Engineer: The target is fatty acid-binding protein 2, liver-like, from Branchiostoma: MPFDIGKTNGTWKVNRTSDNYIQLLGKLGVPEDIAKKSLDAEYPLQMTVSGDSFSSKMEVMGKTVENSYTLGVEGMEQDALGKTRKVTYTQEGDCLVSVYPDYDGMGLVFRHSRRFLDDNTLHLDMTVGDLEGWSESKRC

The starting binder is a nanobody, numbered sequentially along its chain: EVQLQASGGGLVQAGGSLRLSCAASRSFTIYEIMGWYRQAPGKQRELVASITIYGDTNYPDSVKGRFAISRDNAENTVYLQMNSLKPEDTAVYYCNTATFFNLSFWGQGTQVTVSS

Analyst: All structures and binding effects here are computed predictions, not measurements.

Engineer: Would the binder mutant S104→D, in CDR3, outcompete the starting design for the target?

Analyst: The start has no reliable pose, so its contacts are unknown. The mutant is predicted to lose. It has no reliable pose either, leaving the reason open.

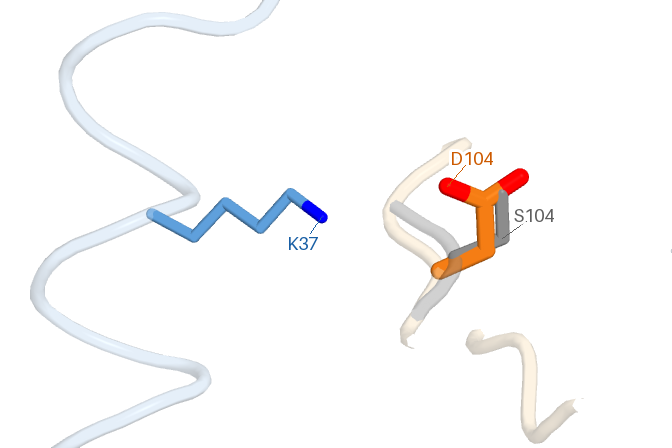
Binder swap S104→D near target K37, with the old side chain gray, the new one orange and target residues blue. Only one of the repeated predictions is pictured each time, with dashes for its possible hydrogen bonds; the text counts only contacts that most of the models share.

Engineer: Rate L103→P, next door: helps, hurts, or neutral?

Analyst: It hurts predicted binding. Proline may constrain the loop unfavorably, but there is no dependable pose to check.

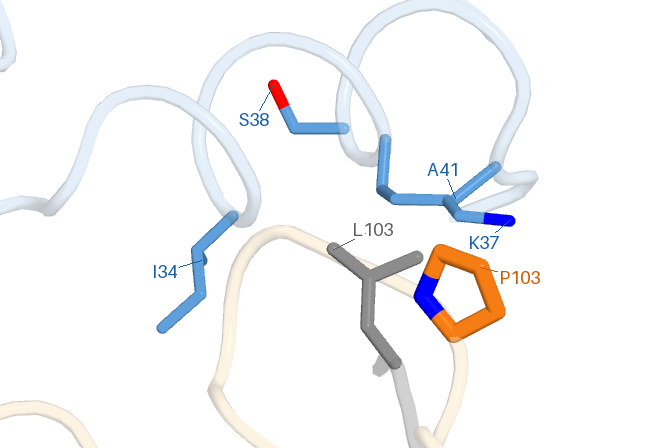
Binder swap L103→P with target I34, K37, S38 and A41.

Engineer: Say whether F100→V, also in CDR3, raises binding.

Analyst: It doesn't; predicted binding is about flat, and the binder's placement remains uncertain.

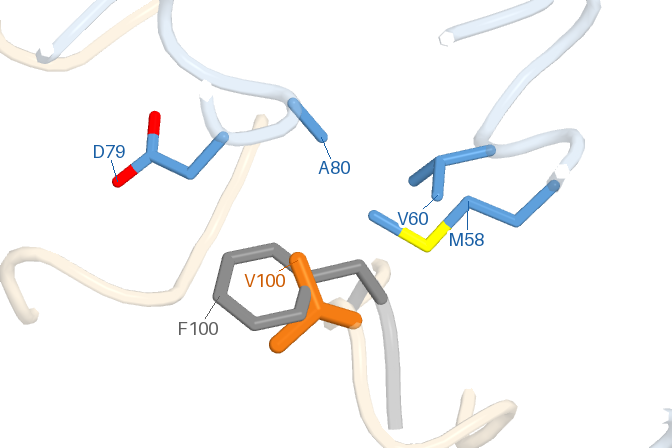
Binder swap F100→V with target M58, V60, D79 and A80.

Engineer: If E32→D went into CDR1, would the complex be more or less stable?

Analyst: Less stable, as modelled. The charge stays while the side chain shortens, but no trustworthy pose explains the loss.

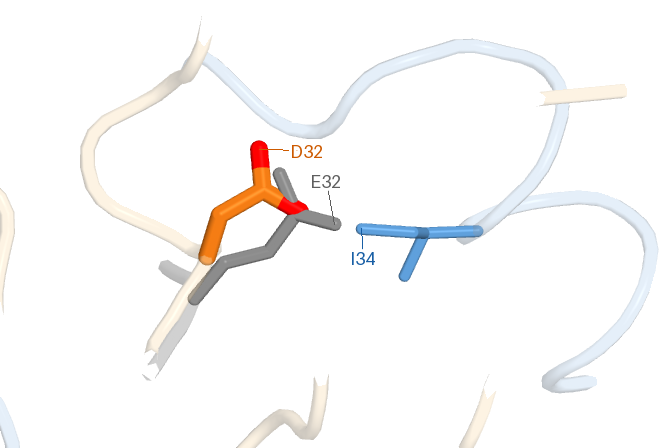
Binder swap E32→D with target I34.

Engineer: Would I30→Q + S104→D, in CDR1 and CDR3, outcompete the start?

Analyst: Yes, by a wide predicted margin, and it becomes the current lead. A credible pose emerges, with binder Q30 grazing target L28 and L81, and binder D104 making no lasting contact. Since S104→D alone hurts, Q30 seems important, by itself or with D104, though such light contacts don't explain the gain.

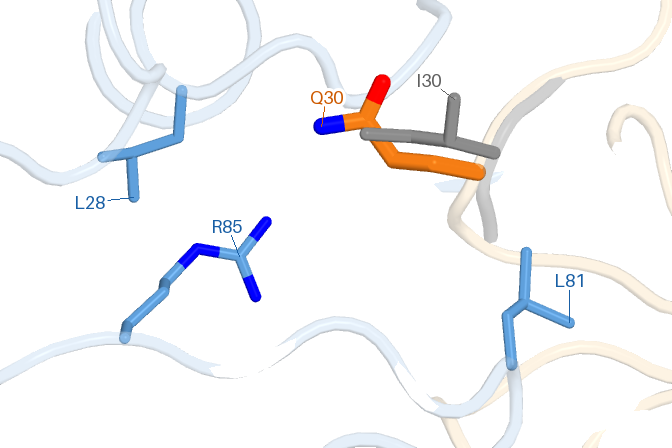
Binder swap I30→Q with target L28, L81 and R85.

Engineer: Rate Q30→V + I33→M. In CDR1, Q30 brushes target L28 and L81, while I33 rests against target V60, M61 and L81.

Analyst: The pair is predicted to hurt. Binder V30 only grazes target L81, and binder M33 keeps only target M61. Reduced hydrophobic contact may be responsible, but neither swap can be blamed alone.

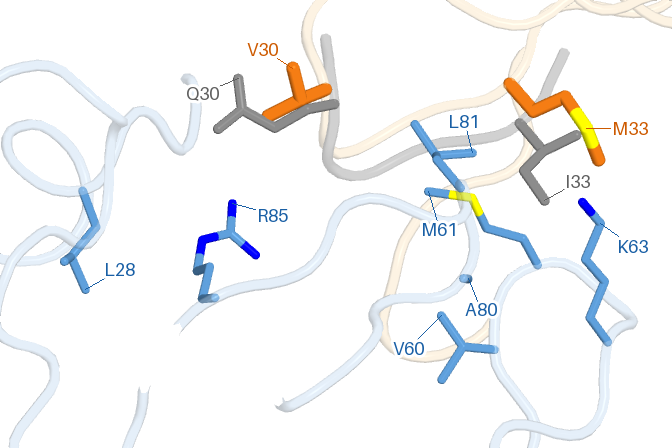
Binder swaps Q30→V + I33→M with target L28, V60, M61 and L81.

Engineer: R26 in CDR1 lies against target P31 and forms a salt bridge with target D33. Does R26→K raise binding?

Analyst: It doesn't; predicted binding falls sharply, and the pose becomes uncertain. Lysine keeps the charge, so arginine's reach and flat, hydrogen-bonding guanidinium group probably matter.

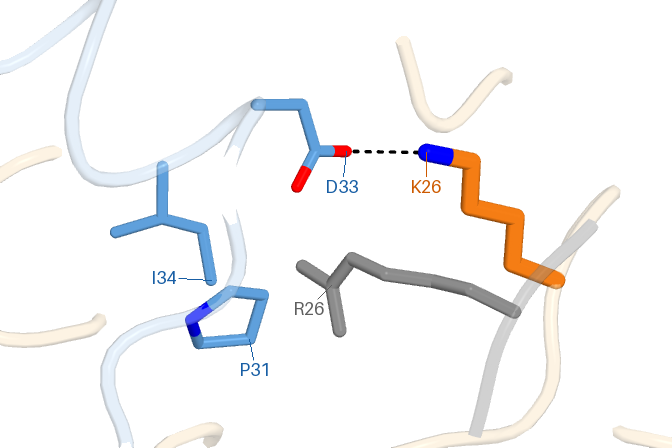
Binder swap R26→K with target P31, D33 and I34.

Engineer: A98 in CDR3 touches target M61. With A98→K, would the complex be more or less stable?

Analyst: More stable, by prediction, making this the current lead. K98 still meets target M61, and binder N102 gains hydrogen bonds to the target backbone at E59 and M61. Binder I33 trades target V60 for K63, while binder F100 leaves target D79 and A80. The longer side chain may help by repositioning CDR3.

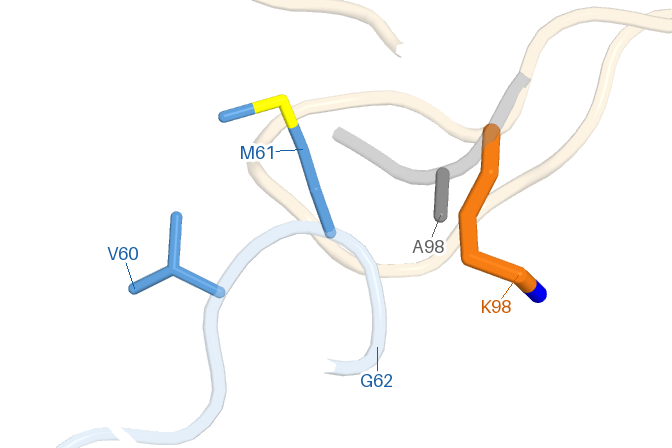
Binder swap A98→K with target V60, M61 and G62.

Engineer: Binder N102 now hydrogen-bonds to the backbone of target E59, M61 and G62. Would N102→G outcompete the current lead?

Analyst: No, it is expected to lose heavily. G102 holds no persistent contact, and binder E32 loses target I34. Removing the amide probably releases an anchor, and glycine may loosen the loop.

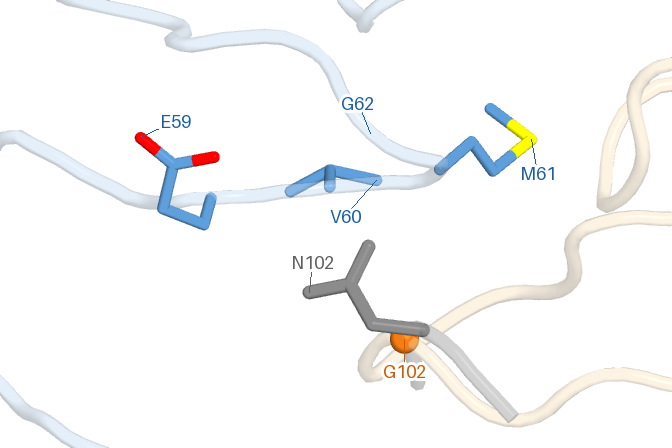
Binder swap N102→G with target E59, V60, M61 and G62.

Engineer: Binder D104 just skims target K37. Rate D104→E.

Analyst: It hurts, as modelled. The longer acid finds no regular partner, and binder E32 loses target I34. The effect may be indirect, through loop shape.

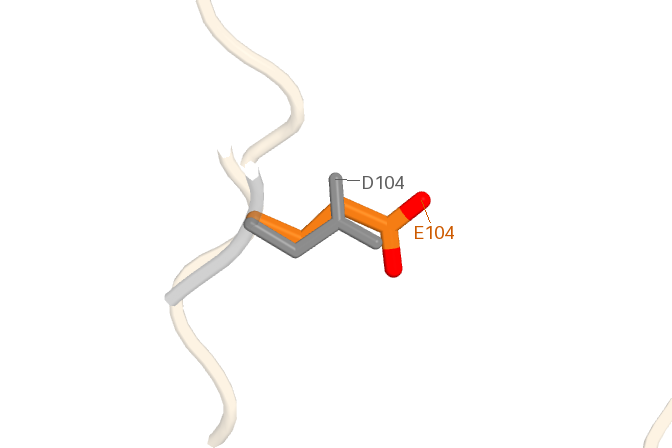
Binder swap D104→E, with no target residue near enough to draw.

Engineer: F101 in CDR3 sits against target I34 and S38. Say whether F101→Y raises binding.

Analyst: It doesn't; computed binding is about level, so the current lead stays. Y101 shifts to target A41 and Y43. Binder T99 gains a backbone-to-backbone hydrogen bond with target M61, and binder F100 exchanges target V60 for V30 and I34. Gains and losses plausibly cancel.

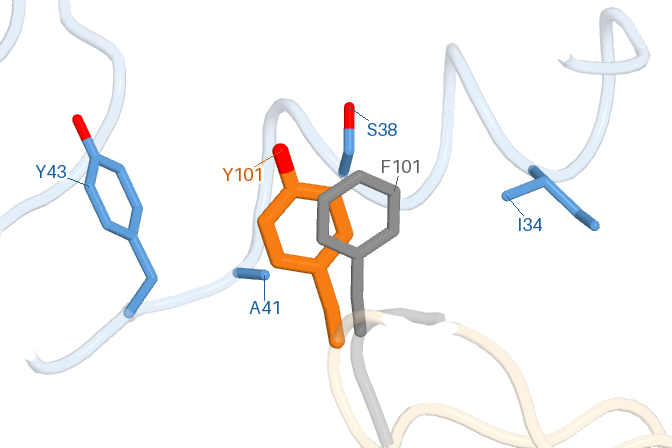
Binder swap F101→Y with target I34, S38, A41 and Y43.

Engineer: T99 in CDR3 contacts target I34. Would T99→V make the complex more or less stable?

Analyst: Much less stable, the prediction says. V99 keeps that contact, but binder F101 leaves target I34 and S38 for Y43, binder I33 loses target K63, and binder L103 picks up target S38. Valine is about threonine's size, so the missing hydroxyl may have supported the loop's shape.

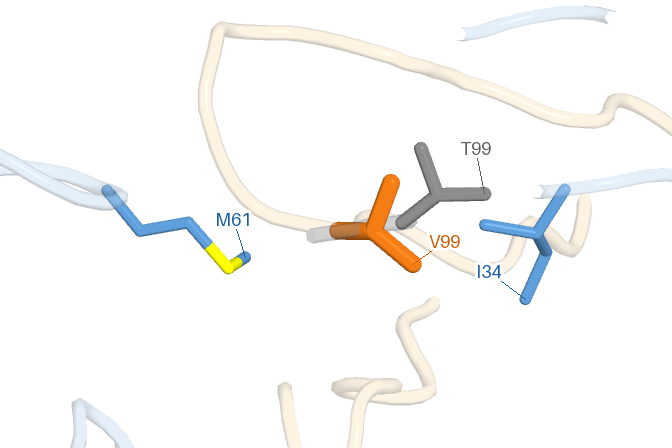
Binder swap T99→V with target I34 and M61.

Engineer: Binder R26 still meets target P31 and pairs with target D33. Would R26→I outcompete the current lead?

Analyst: No, it is predicted to fall far behind, with no settled pose. A short, branched hydrocarbon cannot form the salt bridge, which likely explains the loss.

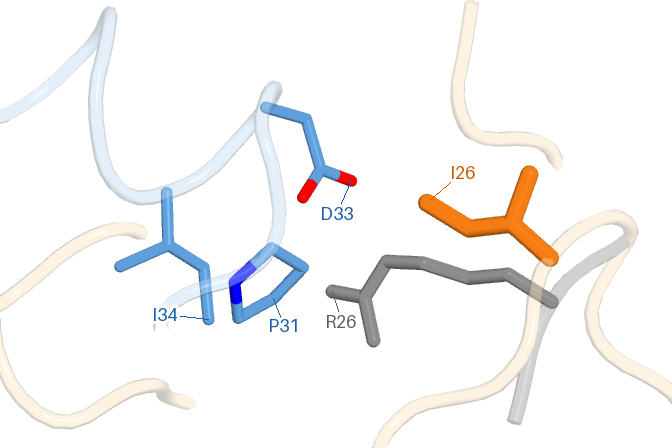
Binder swap R26→I, overlaid on the earlier design's pose, with target P31, D33 and I34.

Engineer: Rate R26→Y, replacing that same arginine.

Analyst: It hurts predicted binding badly, and the placement is again unreliable. A flat ring with a hydroxyl apparently cannot replace guanidinium beside target D33.

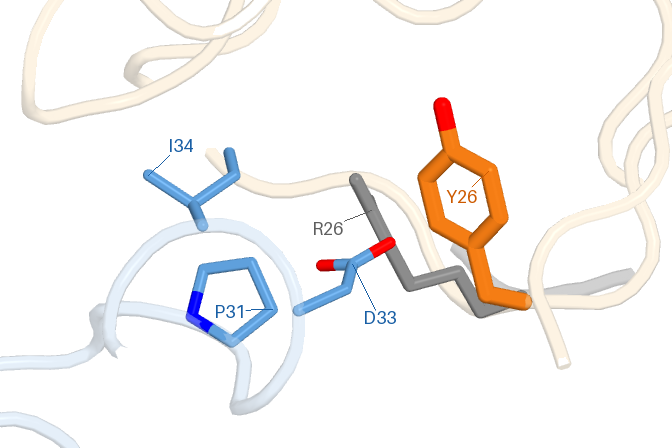
Binder swap R26→Y, overlaid on the earlier design's pose, with target P31, D33 and I34.

Engineer: Y31 in CDR1 lies along target L28, G29 and V30, hydrogen-bonding to the target's L28 backbone and Y103. Does Y31→F raise binding?

Analyst: It doesn't; it greatly lowers modelled binding and leaves no clear pose. Only the hydroxyl is removed, so its hydrogen bonds appear crucial.

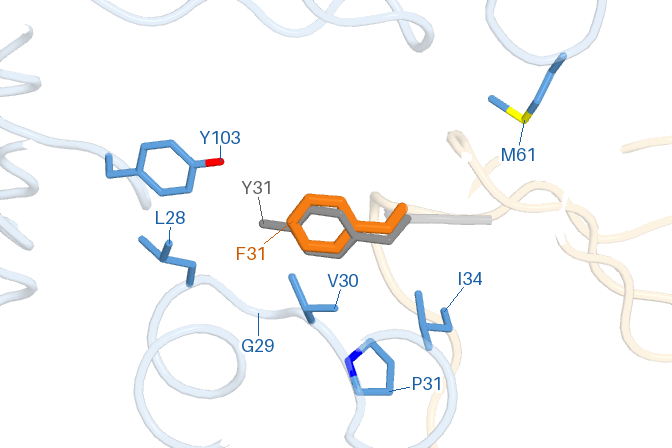
Binder swap Y31→F with target L28, G29, V30 and Y103.

Engineer: Binder Q30 lightly touches target L28, G29, M61, L81 and R85. With Q30→W, is the complex more or less stable?

Analyst: Far less stable in the prediction, without a dependable pose. Tryptophan may be too bulky for a space that accommodates slender, polar glutamine.

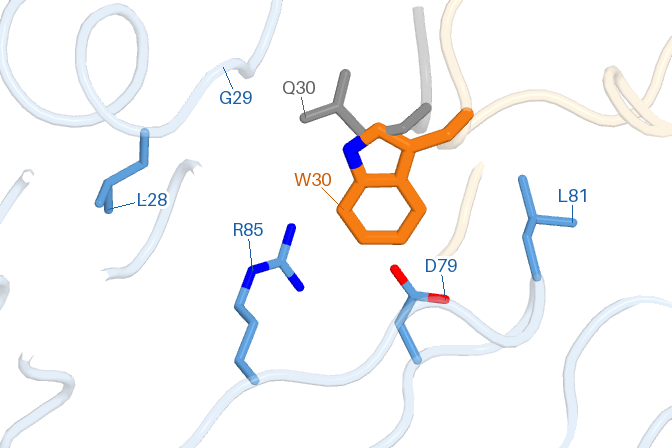
Binder swap Q30→W with target L28, G29, D79, L81 and R85.

Engineer: Binder F100 now leans on target V60. Would F100→V outcompete the current lead?

Analyst: Yes, it is predicted to, and it takes over. V100 only brushes target I34, V60 and M61, but binder R26 and Y31 gain contact with target I34, and binder F101 with target K37. The smaller side chain may let its neighbors settle closer. This swap is neutral in the starting design, so its benefit seems to depend on the intervening changes.

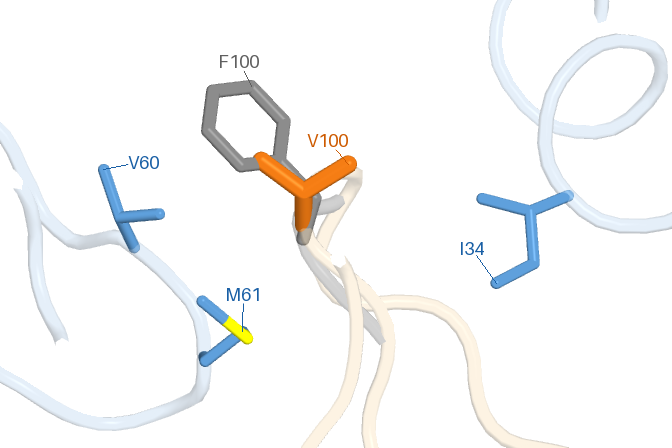
Binder swap F100→V with target I34, V60 and M61.

Engineer: Binder Y31 retains its hydrogen bonds and now covers target L28, G29, V30 and I34. Rate Y31→D.

Analyst: It severely hurts predicted binding, and no convincing pose remains. Aspartate probably falls short of those hydrogen-bond partners while putting charge against a largely nonpolar patch.

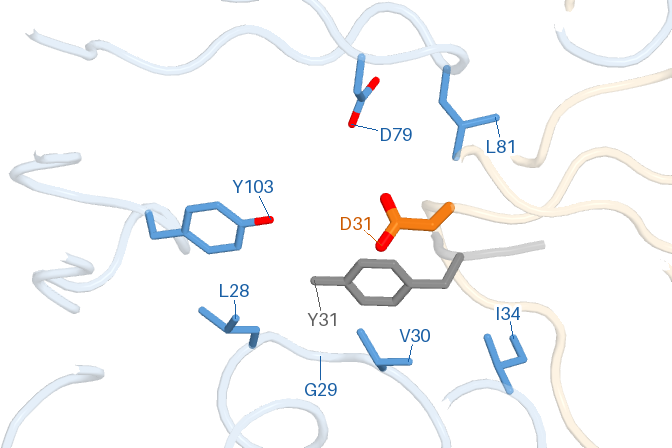
Binder swap Y31→D with target L28, G29, V30, I34 and Y103.

Engineer: Which design comes out best overall?

Analyst: The one carrying I30→Q + A98→K + F100→V + S104→D, with a confidently modelled interface and far better predicted binding than the start: EVQLQASGGGLVQAGGSLRLSCAASRSFTQYEIMGWYRQAPGKQRELVASITIYGDTNYPDSVKGRFAISRDNAENTVYLQMNSLKPEDTAVYYCNTKTVFNLDFWGQGTQVTVSS

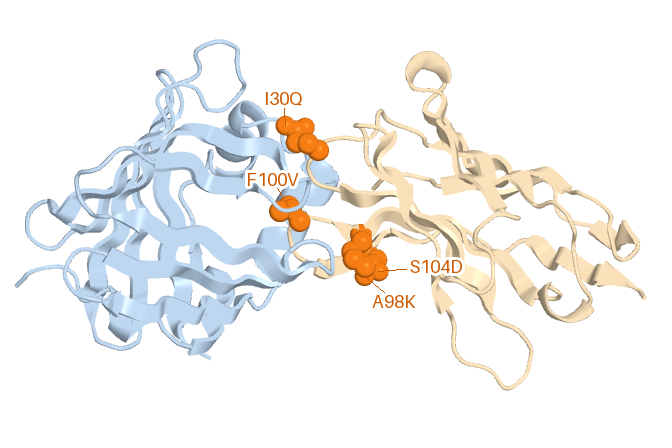
The whole final complex, target pale blue and binder pale orange, with side chains that differ from the start as orange spheres.

Engineer: What does this target want from a binder?

Analyst: The predictions favor three polar anchors on the binder: arginine at 26 for target D33, tyrosine at 31 for the target's L28 backbone and Y103, and asparagine at 102 for the target backbone at E59 and M61.

Around them, binder T99, F101, L103 and F105 cover the target's helical stretch from D33 toward A41, while binder I33, T52, Y54 and K98 cover the patch around target M61 and L81. In the binder, threonine is preferred to valine at 99 and lysine to alanine at 98, while 101 accepts phenylalanine or tyrosine. Glutamine at 30 is favored together with aspartate at 104, and valine at 100 once the other swaps are present.

The predictions argue against replacing the anchors, putting a bulky ring at binder position 30, or introducing proline at 103. Even conservative swaps such as R26→K, Y31→F and T99→V carry large predicted costs.